Scientist: The target is a polysaccharide biosynthesis domain-containing protein from Giardia, possibly a single domain of it: MQAINLSDLPPEARIENERSIEERWAKTAAKYAEIIEKLLVSAGRKSMDHLHRMRFTPMDNEMYRIFRTAFPELNIKCIDVASLKSAEEKAKWYLILESWKDSLKDYNTGTLLRIDCTAPLSPENSCIVPRSQFYCIEIARCREGLNDEFVQSVIDGKQTTAKLDPDV

The starting design is a 66-residue minibinder: MSDELTPEAQKAFEKLVEAYNNGASDEEYDKIFDEIKSGEDYIDVALRSINEFNPEKFHKYLAKRV

Predicted starting complex, target first:
Amino acid sequence: MQAINLSDLPPEARIENERSIEERWAKTAAKYAEIIEKLLVSAGRKSMDHLHRMRFTPMDNEMYRIFRTAFPELNIKCIDVASLKSAEEKAKWYLILESWKDSLKDYNTGTLLRIDCTAPLSPENSCIVPRSQFYCIEIARCREGLNDEFVQSVIDGKQTTAKLDPDV
Amino acid sequence: MSDELTPEAQKAFEKLVEAYNNGASDEEYDKIFDEIKSGEDYIDVALRSINEFNPEKFHKYLAKRV
Repeated sequence: MQAINLSDLPPEARIENERSIEERWAKTAAKYAEIIEKLLVSAGRKSMDHLHRMRFTPMDNEMYRIFRTAFPELNIKCIDVASLKSAEEKAKWYLILESWKDSLKDYNTGTLLRIDCTAPLSPENSCIVPRSQFYCIEIARCREGLNDEFVQSVIDGKQTTAKLDPDV
Repeated sequence: MSDELTPEAQKAFEKLVEAYNNGASDEEYDKIFDEIKSGEDYIDVALRSINEFNPEKFHKYLAKRV
């Protein structure tokens, strides 16, 4: 039995296959992002001290230390996406993230990261990063008090958390 | 600061890991989460579990709970 060659399919069928894969990933990534934002707000409602101490992984201290040793001055309040995609930064991030390949099962899973952490996730306020990079940045955002403004604005009713997947 | 969950949160998380590995129902997960008395422990356990468990199955459950 011969396998179907993708080049033999009409263009519409190939486009629909890619859409189905992208839709499943998008639903999963959106649901994760919505839950994370709700947990950040819930932590801040208890206390901003708890928000600063949120525990994303069993290795948060190591991840934070390694990240800030490598990037002592990187602005993570608002991500410069062009710099993030530069060859120099990608190479530096690659070395850090690969050190956790065997320690984090999801280390390379595509994950939605807010570009500006003072606002909720949205199509305009997102970029895709490996899960381990997301941990480095979000742990640091919490520990350095950078998420406090977003969380307080939601508590005060000035903003809401993201609603990216209408199925929830 | 410590990466470790509190002893109470750790016990709850270990129950969740066992339940997840055994194919627990939403009701079984609810019993475990309902036993967590501290709101801070509840949040810590929820966050650890969404990062440790299968995102397609467990995240749907957790989205309903949070």

Where do they meet?

Colleague: The binder's third and fourth helices lie against a target helix bearing Y32, I35 and L39. The third also reaches the target's loop from M54 to M59, and the binder's N-terminal tail runs toward target N61 and R143. All structures and binding effects here are computed predictions, not laboratory measurements. Each trial alters the baseline, meaning the best binder so far.

Scientist: Does L47→I improve complementarity with the target?

Colleague: No, predicted binding worsens sharply. Binder L47, in the third helix, nestles against target L39, M54, R55 and F56. With isoleucine there is no reliable placement of the binder. Branching nearer the backbone may fit this spot poorly.

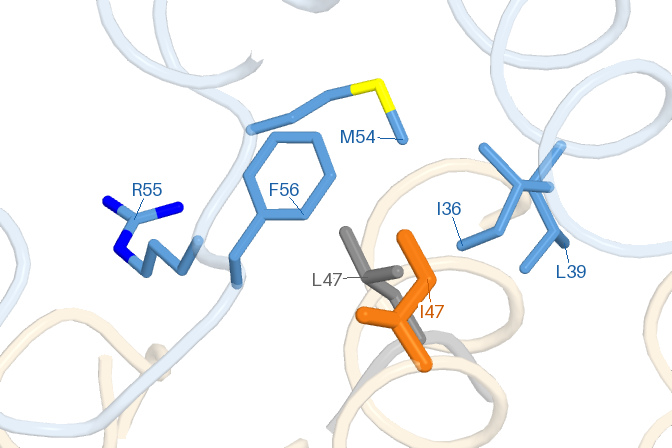
L47→I overlaid on the earlier pose, with the old side chain gray, the new one orange, and target L39, M54, R55 and F56 blue. Here and below, any dashes link polar atoms that lie close in one sampled model; the discussion ignores those that don't recur across predictions.

Scientist: Would E56→G damage binding?

Colleague: It would; predicted binding suffers badly, and the pose becomes uncertain. Binder E56 only grazes target R24 and T28, so contacts hardly explain this. Glycine may destabilize the fourth helix.

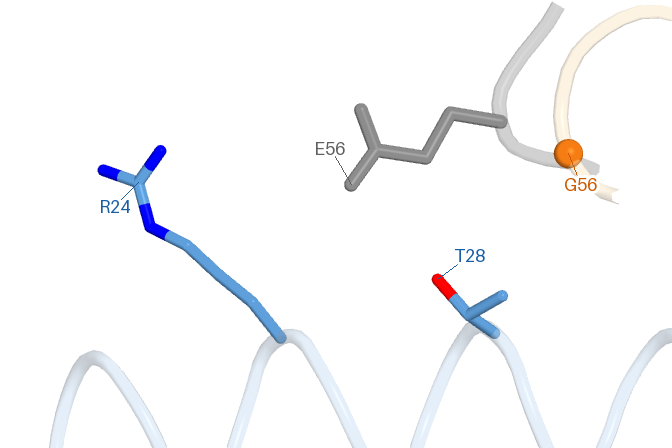
E56→G with target R24 and T28.

Scientist: Does E52→Y + L62→I + A63→G make the binder stickier?

Colleague: No, far less sticky in the prediction. Binder L62 and A63 rest on target I35, with A63 also on K31. The variant docks differently: I62 meets target D106, G63 skims K105 and D106, and the formerly free position 52 brushes R55. No single substitution can be blamed.

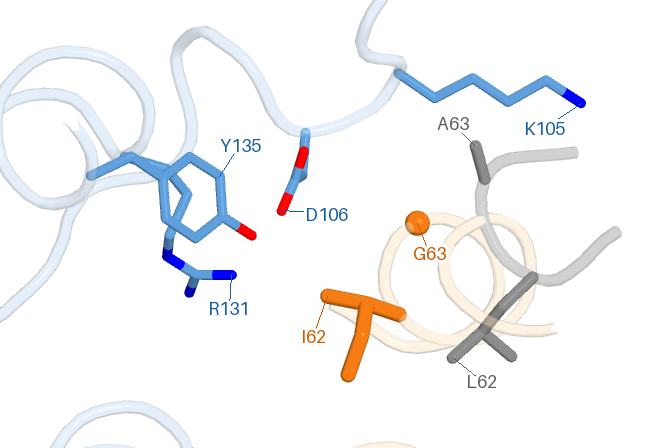
L62→I and A63→G with target K105 and D106, the old binder overlaid on the new pose.

Scientist: What happens with E4→Q + L47→W + N51→V?

Colleague: Predicted binding deteriorates greatly, with no dependable pose. In the baseline, binder E4 makes a backbone hydrogen bond to target R55, and binder N51 hydrogen-bonds to target Y32, Y135 and the F56 backbone. Valine cannot supply those side-chain bonds, and tryptophan may crowd position 47, but the effects are inseparable.

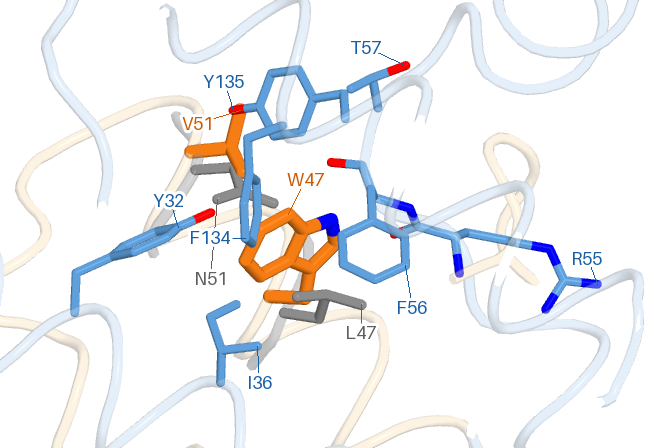
L47→W and N51→V overlaid on the earlier pose, with target Y32, F56 and Y135.

Scientist: Is L47→V a gain, a loss or neutral?

Colleague: A large predicted loss, again without a trustworthy pose. In this baseline, the shorter valine may not reproduce leucine's reach across target L39, M54, R55 and F56.

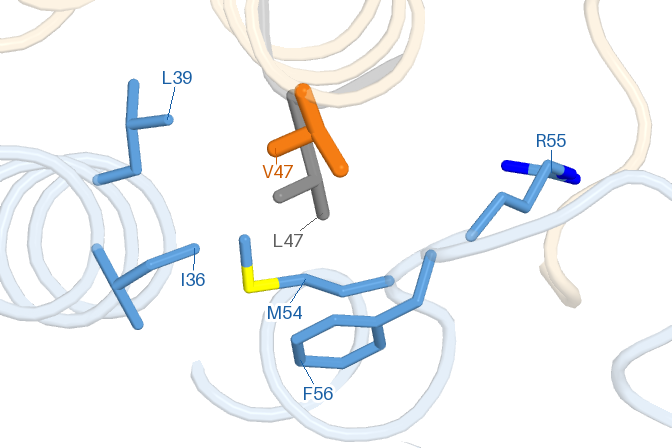
L47→V overlaid on the earlier pose, with target L39, M54, R55 and F56.

Scientist: Does R48→K bring stronger binding than the baseline?

Colleague: No, modelled binding weakens greatly. Binder R48, in the third helix, lies against target P58, whereas lysine finds no lasting partner. The binder shifts, its L62 reaching target L39 while its M1 leaves target R53, N61 and R143. Since the charge is kept, arginine's broad, flat end may be what counts.

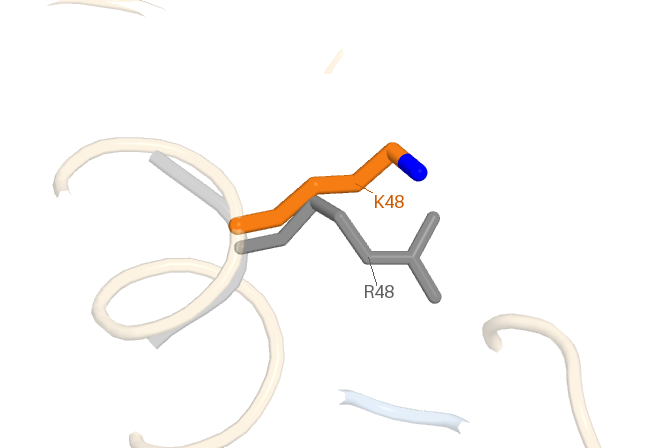
R48→K, with the old binder overlaid on the new pose.

Scientist: Does L47→R improve the fit?

Colleague: No, computed binding is much worse. Arginine keeps the contact with target F56 but loses L39 and M54, and brings a positive charge near target R55, which probably repels it. Binder M1 again loses its hold.

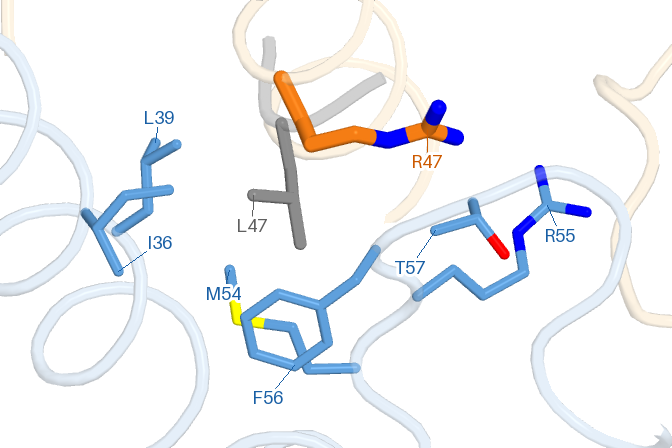
L47→R with target L39, M54, R55 and F56.

Scientist: Does A46→L harm binding?

Colleague: It doesn't; predicted binding is about stable. Either side chain at this third-helix position touches target L39. Binder V66 picks up L39 too, but binder L62 loses target I35 and binder A63 loses target K31. The extra bulk seems merely tolerated and is not kept.

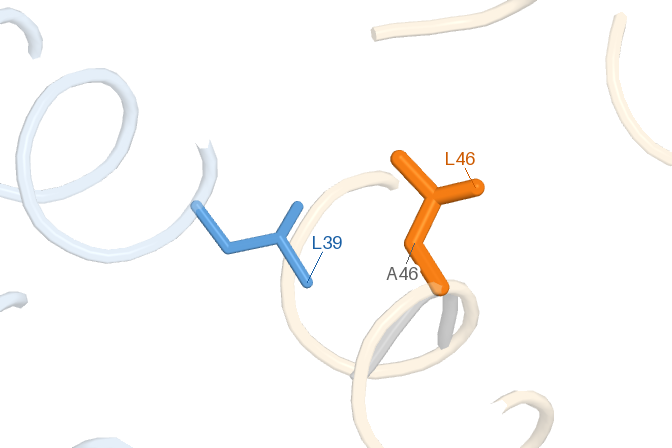
A46→L with target L39.

Scientist: Is the binder stickier with P55→E?

Colleague: Yes, it is predicted to be stickier. Binder P55, in the loop before the fourth helix, leans on target T28, while glutamate has no steady partner. Elsewhere, binder E52 gains a salt bridge to target K105, and binder H59 loses target I35. The benefit looks indirect, perhaps from a less constrained loop. E55 joins the baseline.

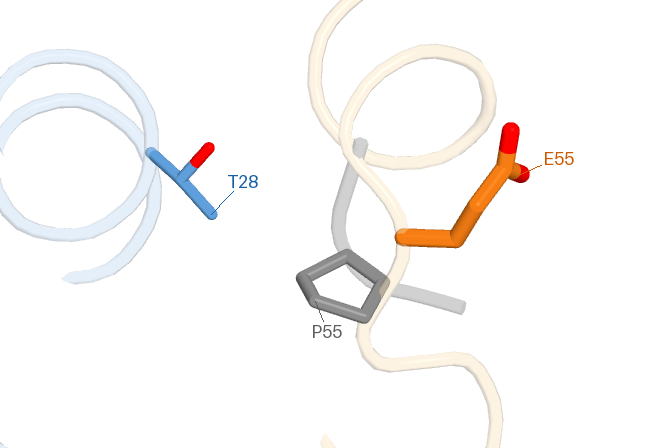
P55→E with target T28.

Scientist: How does binding respond to S2→N + D3→I + E52→D?

Colleague: It is expected to deteriorate severely. Binder D3 hydrogen-bonds to the backbone of target D60 and N61 and pairs with R143; isoleucine instead rests on target R55 in a shifted pose. Position 2 loses its backbone bond to R55, and the shorter D52 only brushes target K105. Several polar links vanish together, so their shares are unclear.

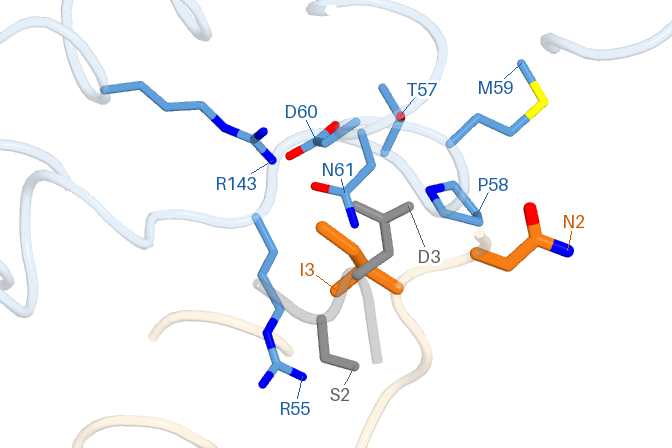
S2→N and D3→I with target R55, D60, N61 and R143.

Scientist: How would you label E40→Q + L47→I + N51→Q?

Colleague: A heavy predicted loss. The binder slides, so position 40 leaves target H50 and just grazes K31, while position 47 trades its usual partners for target I35. Q51 moves to target L39, S42 and K46, abandoning the bonds to Y32, Y135 and F56. Glutamine may be too long for that network, though L47→I is already costly alone in the starting design.

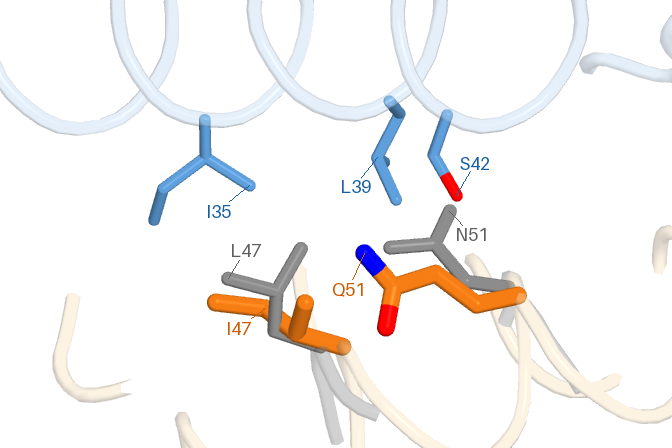
L47→I and N51→Q with target I35, L39 and S42, the old binder overlaid on the new pose.

Scientist: Does M1→Q strengthen binding?

Colleague: No, predicted binding is far weaker, and no convincing pose emerges. Binder M1 lies against target R53 and R143, with a backbone hydrogen bond to N61. Glutamine keeps that backbone, which suggests methionine's nonpolar side chain helps seat the tail.

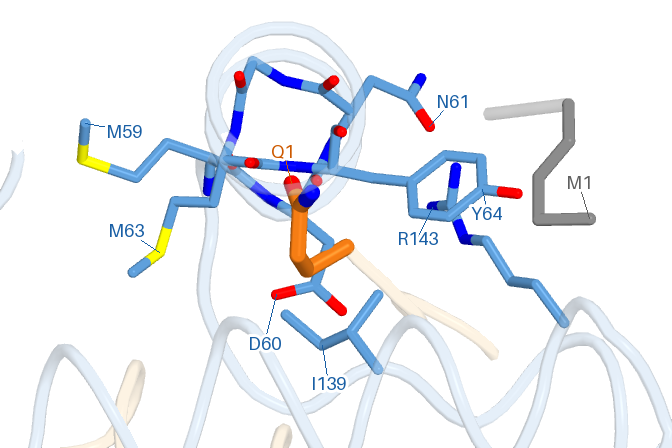
M1→Q overlaid on the earlier pose, with target N61 and R143.

Scientist: Does G39→S make the surfaces more complementary?

Colleague: No, modelled binding worsens markedly. Binder G39, in the third helix, scarcely touches target K46; with serine the binder docks differently and that position skims target R55. Such faint contacts explain little, but the binder may need glycine's small size or backbone freedom here.

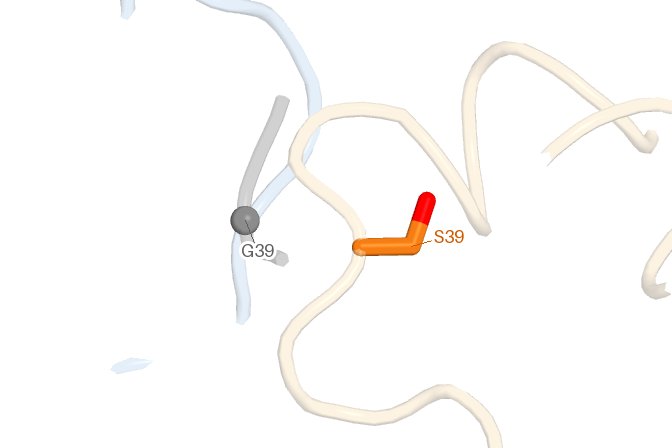
G39→S, with the old binder overlaid on the new pose.

Scientist: Is I50→A damaging?

Colleague: It isn't; predicted binding improves. Binder I50, in the third helix, touches target Y32 and I35, and alanine keeps only Y32. However, binder H59 regains I35, and binder A63 forms a backbone hydrogen bond with target K38. The smaller residue may let the fourth helix settle better. A50 is carried forward.

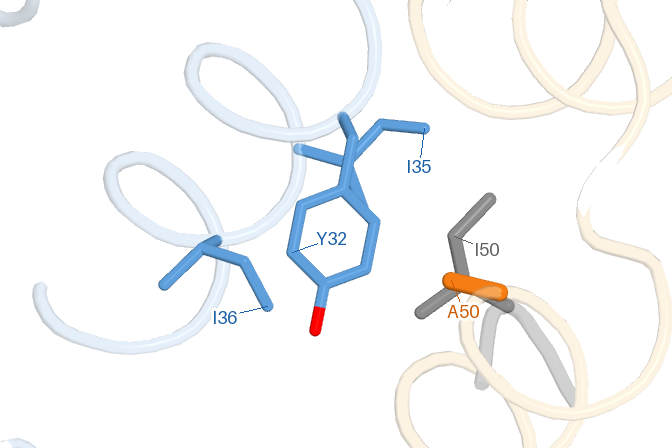
I50→A with target Y32, I35 and I36.

Scientist: Does D3→S add stickiness?

Colleague: No, the binder is predicted to be much less sticky. Serine holds none of aspartate's contacts with target P58 through N61 or R143. The pose shifts, binder M1 and E40 lose target R53, and binder S2 loses target R55. Aspartate appears to pin the tail despite the like charge of target D60 nearby.

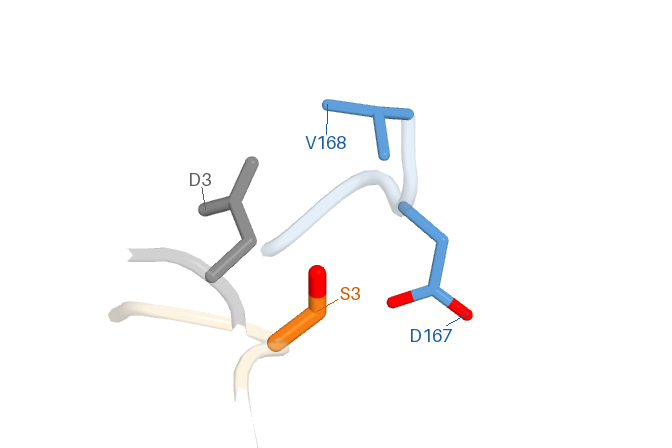
D3→S with target D167 and V168, the old binder overlaid on the new pose.

Scientist: What follows from D44→N?

Colleague: Predicted binding falls steeply, leaving the pose in doubt. Binder D44, in the third helix, hydrogen-bonds to target H50 and forms a salt bridge with R55. Asparagine is similar in size but neutral, so the charge is probably what matters.

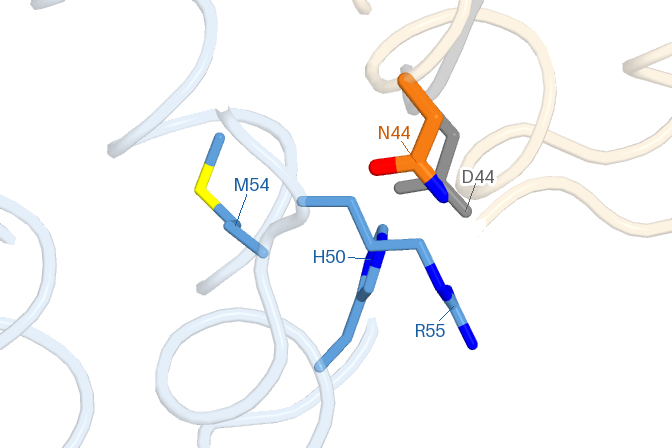
D44→N overlaid on the earlier pose, with target H50 and R55.

Scientist: Gain, loss or neutral for L47→V + A50→I + E52→L?

Colleague: About neutral in the prediction, so the baseline stays. V47 keeps target L39 and F56 but loses M54 and R55, I50 recovers target I35, and L52 gives up the bonds to target K105. Valine at 47 is therefore tolerable in some settings. This variant differs from the earlier valine one by binder E55 and L52, and the contacts don't show why it copes.

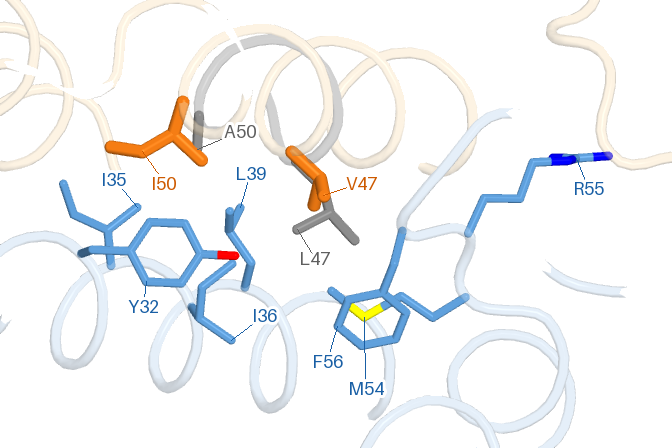
L47→V and A50→I with target Y32, I35, L39 and F56.

Scientist: Does G39→E bind more strongly than the baseline?

Colleague: No, predicted binding is far weaker, with no credible pose. Target K46 might seem a partner for glutamate, but glycine only grazes it. Together with serine, this suggests the position resists an added side chain.

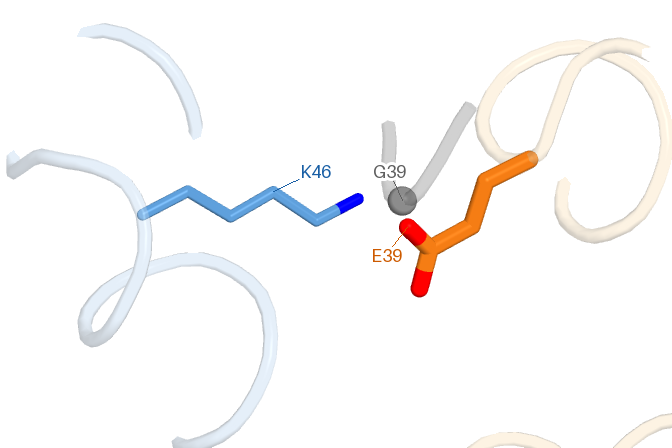
G39→E with target K46.

Scientist: Does R48→W + H59→L + A63→L improve complementarity?

Colleague: Yes, predicted binding improves. W48 keeps arginine's contacts with target T57 and P58 and adds a hydrogen bond to the R55 backbone. In the fourth helix, L59 retains target K31, Y32 and I35 and adds T28. L63 covers target E34, I35 and K38, giving up alanine's K31 contact and backbone bond to K38. Binder E56 gains a salt bridge to target K31, and binder D44 presses against target R55, while binder N51 loses its packing on target Y32 but keeps the hydrogen bond. Fuller nonpolar coverage plausibly helps, though no substitution can take sole credit. All three are kept.

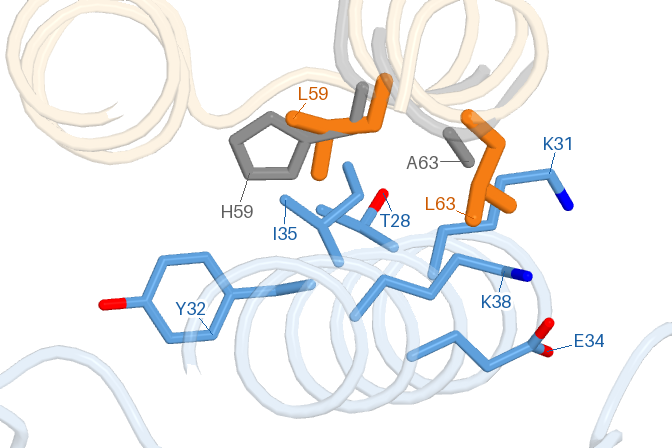
H59→L and A63→L with target T28, K31, Y32, E34, I35 and K38.

Scientist: Which design is best overall?

Colleague: That last one, carrying R48→W + I50→A + P55→E + H59→L + A63→L. It is predicted to bind far better than the start, with a confidently modelled interface: MSDELTPEAQKAFEKLVEAYNNGASDEEYDKIFDEIKSGEDYIDVALWSANEFNEEKFLKYLLKRV

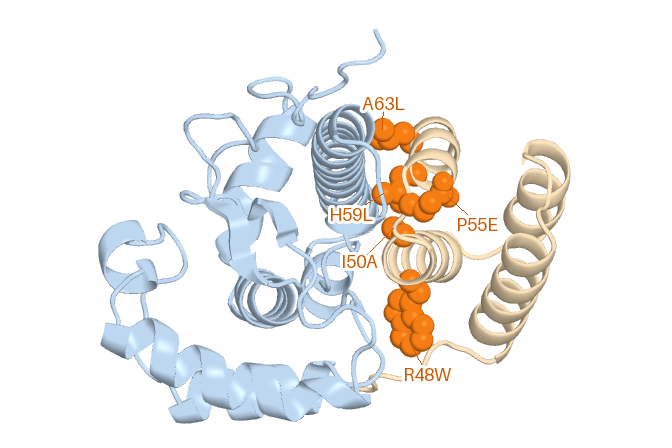
The final complex, with the target pale blue, the binder pale orange, and side chains that differ from the start as orange spheres.

Scientist: What does this target want from a binder?

Colleague: The predictions favor nonpolar cover for target Y32, I35, L39 and F56. Leucine is the most dependable choice at binder 47, and alanine beats isoleucine at 50 when changed alone. Leucines at 59 and 63 fare well in combination with tryptophan at 48, where a broad, flat side chain seems to suit target P58.

They also favor specific polar partners: binder D44 for target R55, D3 for the backbone of target D60 and N61, and M1 beside them to seat the tail. Binder N51 links target Y32, Y135 and F56, though it is never changed alone. Around the interface, glutamate is preferred to proline at binder 55, and glycine is best kept at 39.

The predictions argue against positive charge at binder 47, lysine at 48, glycine at 56, and giving up the aspartate at 3 or 44. Even conservative substitutions can be costly here, and isoleucine or valine at 47 is a risk.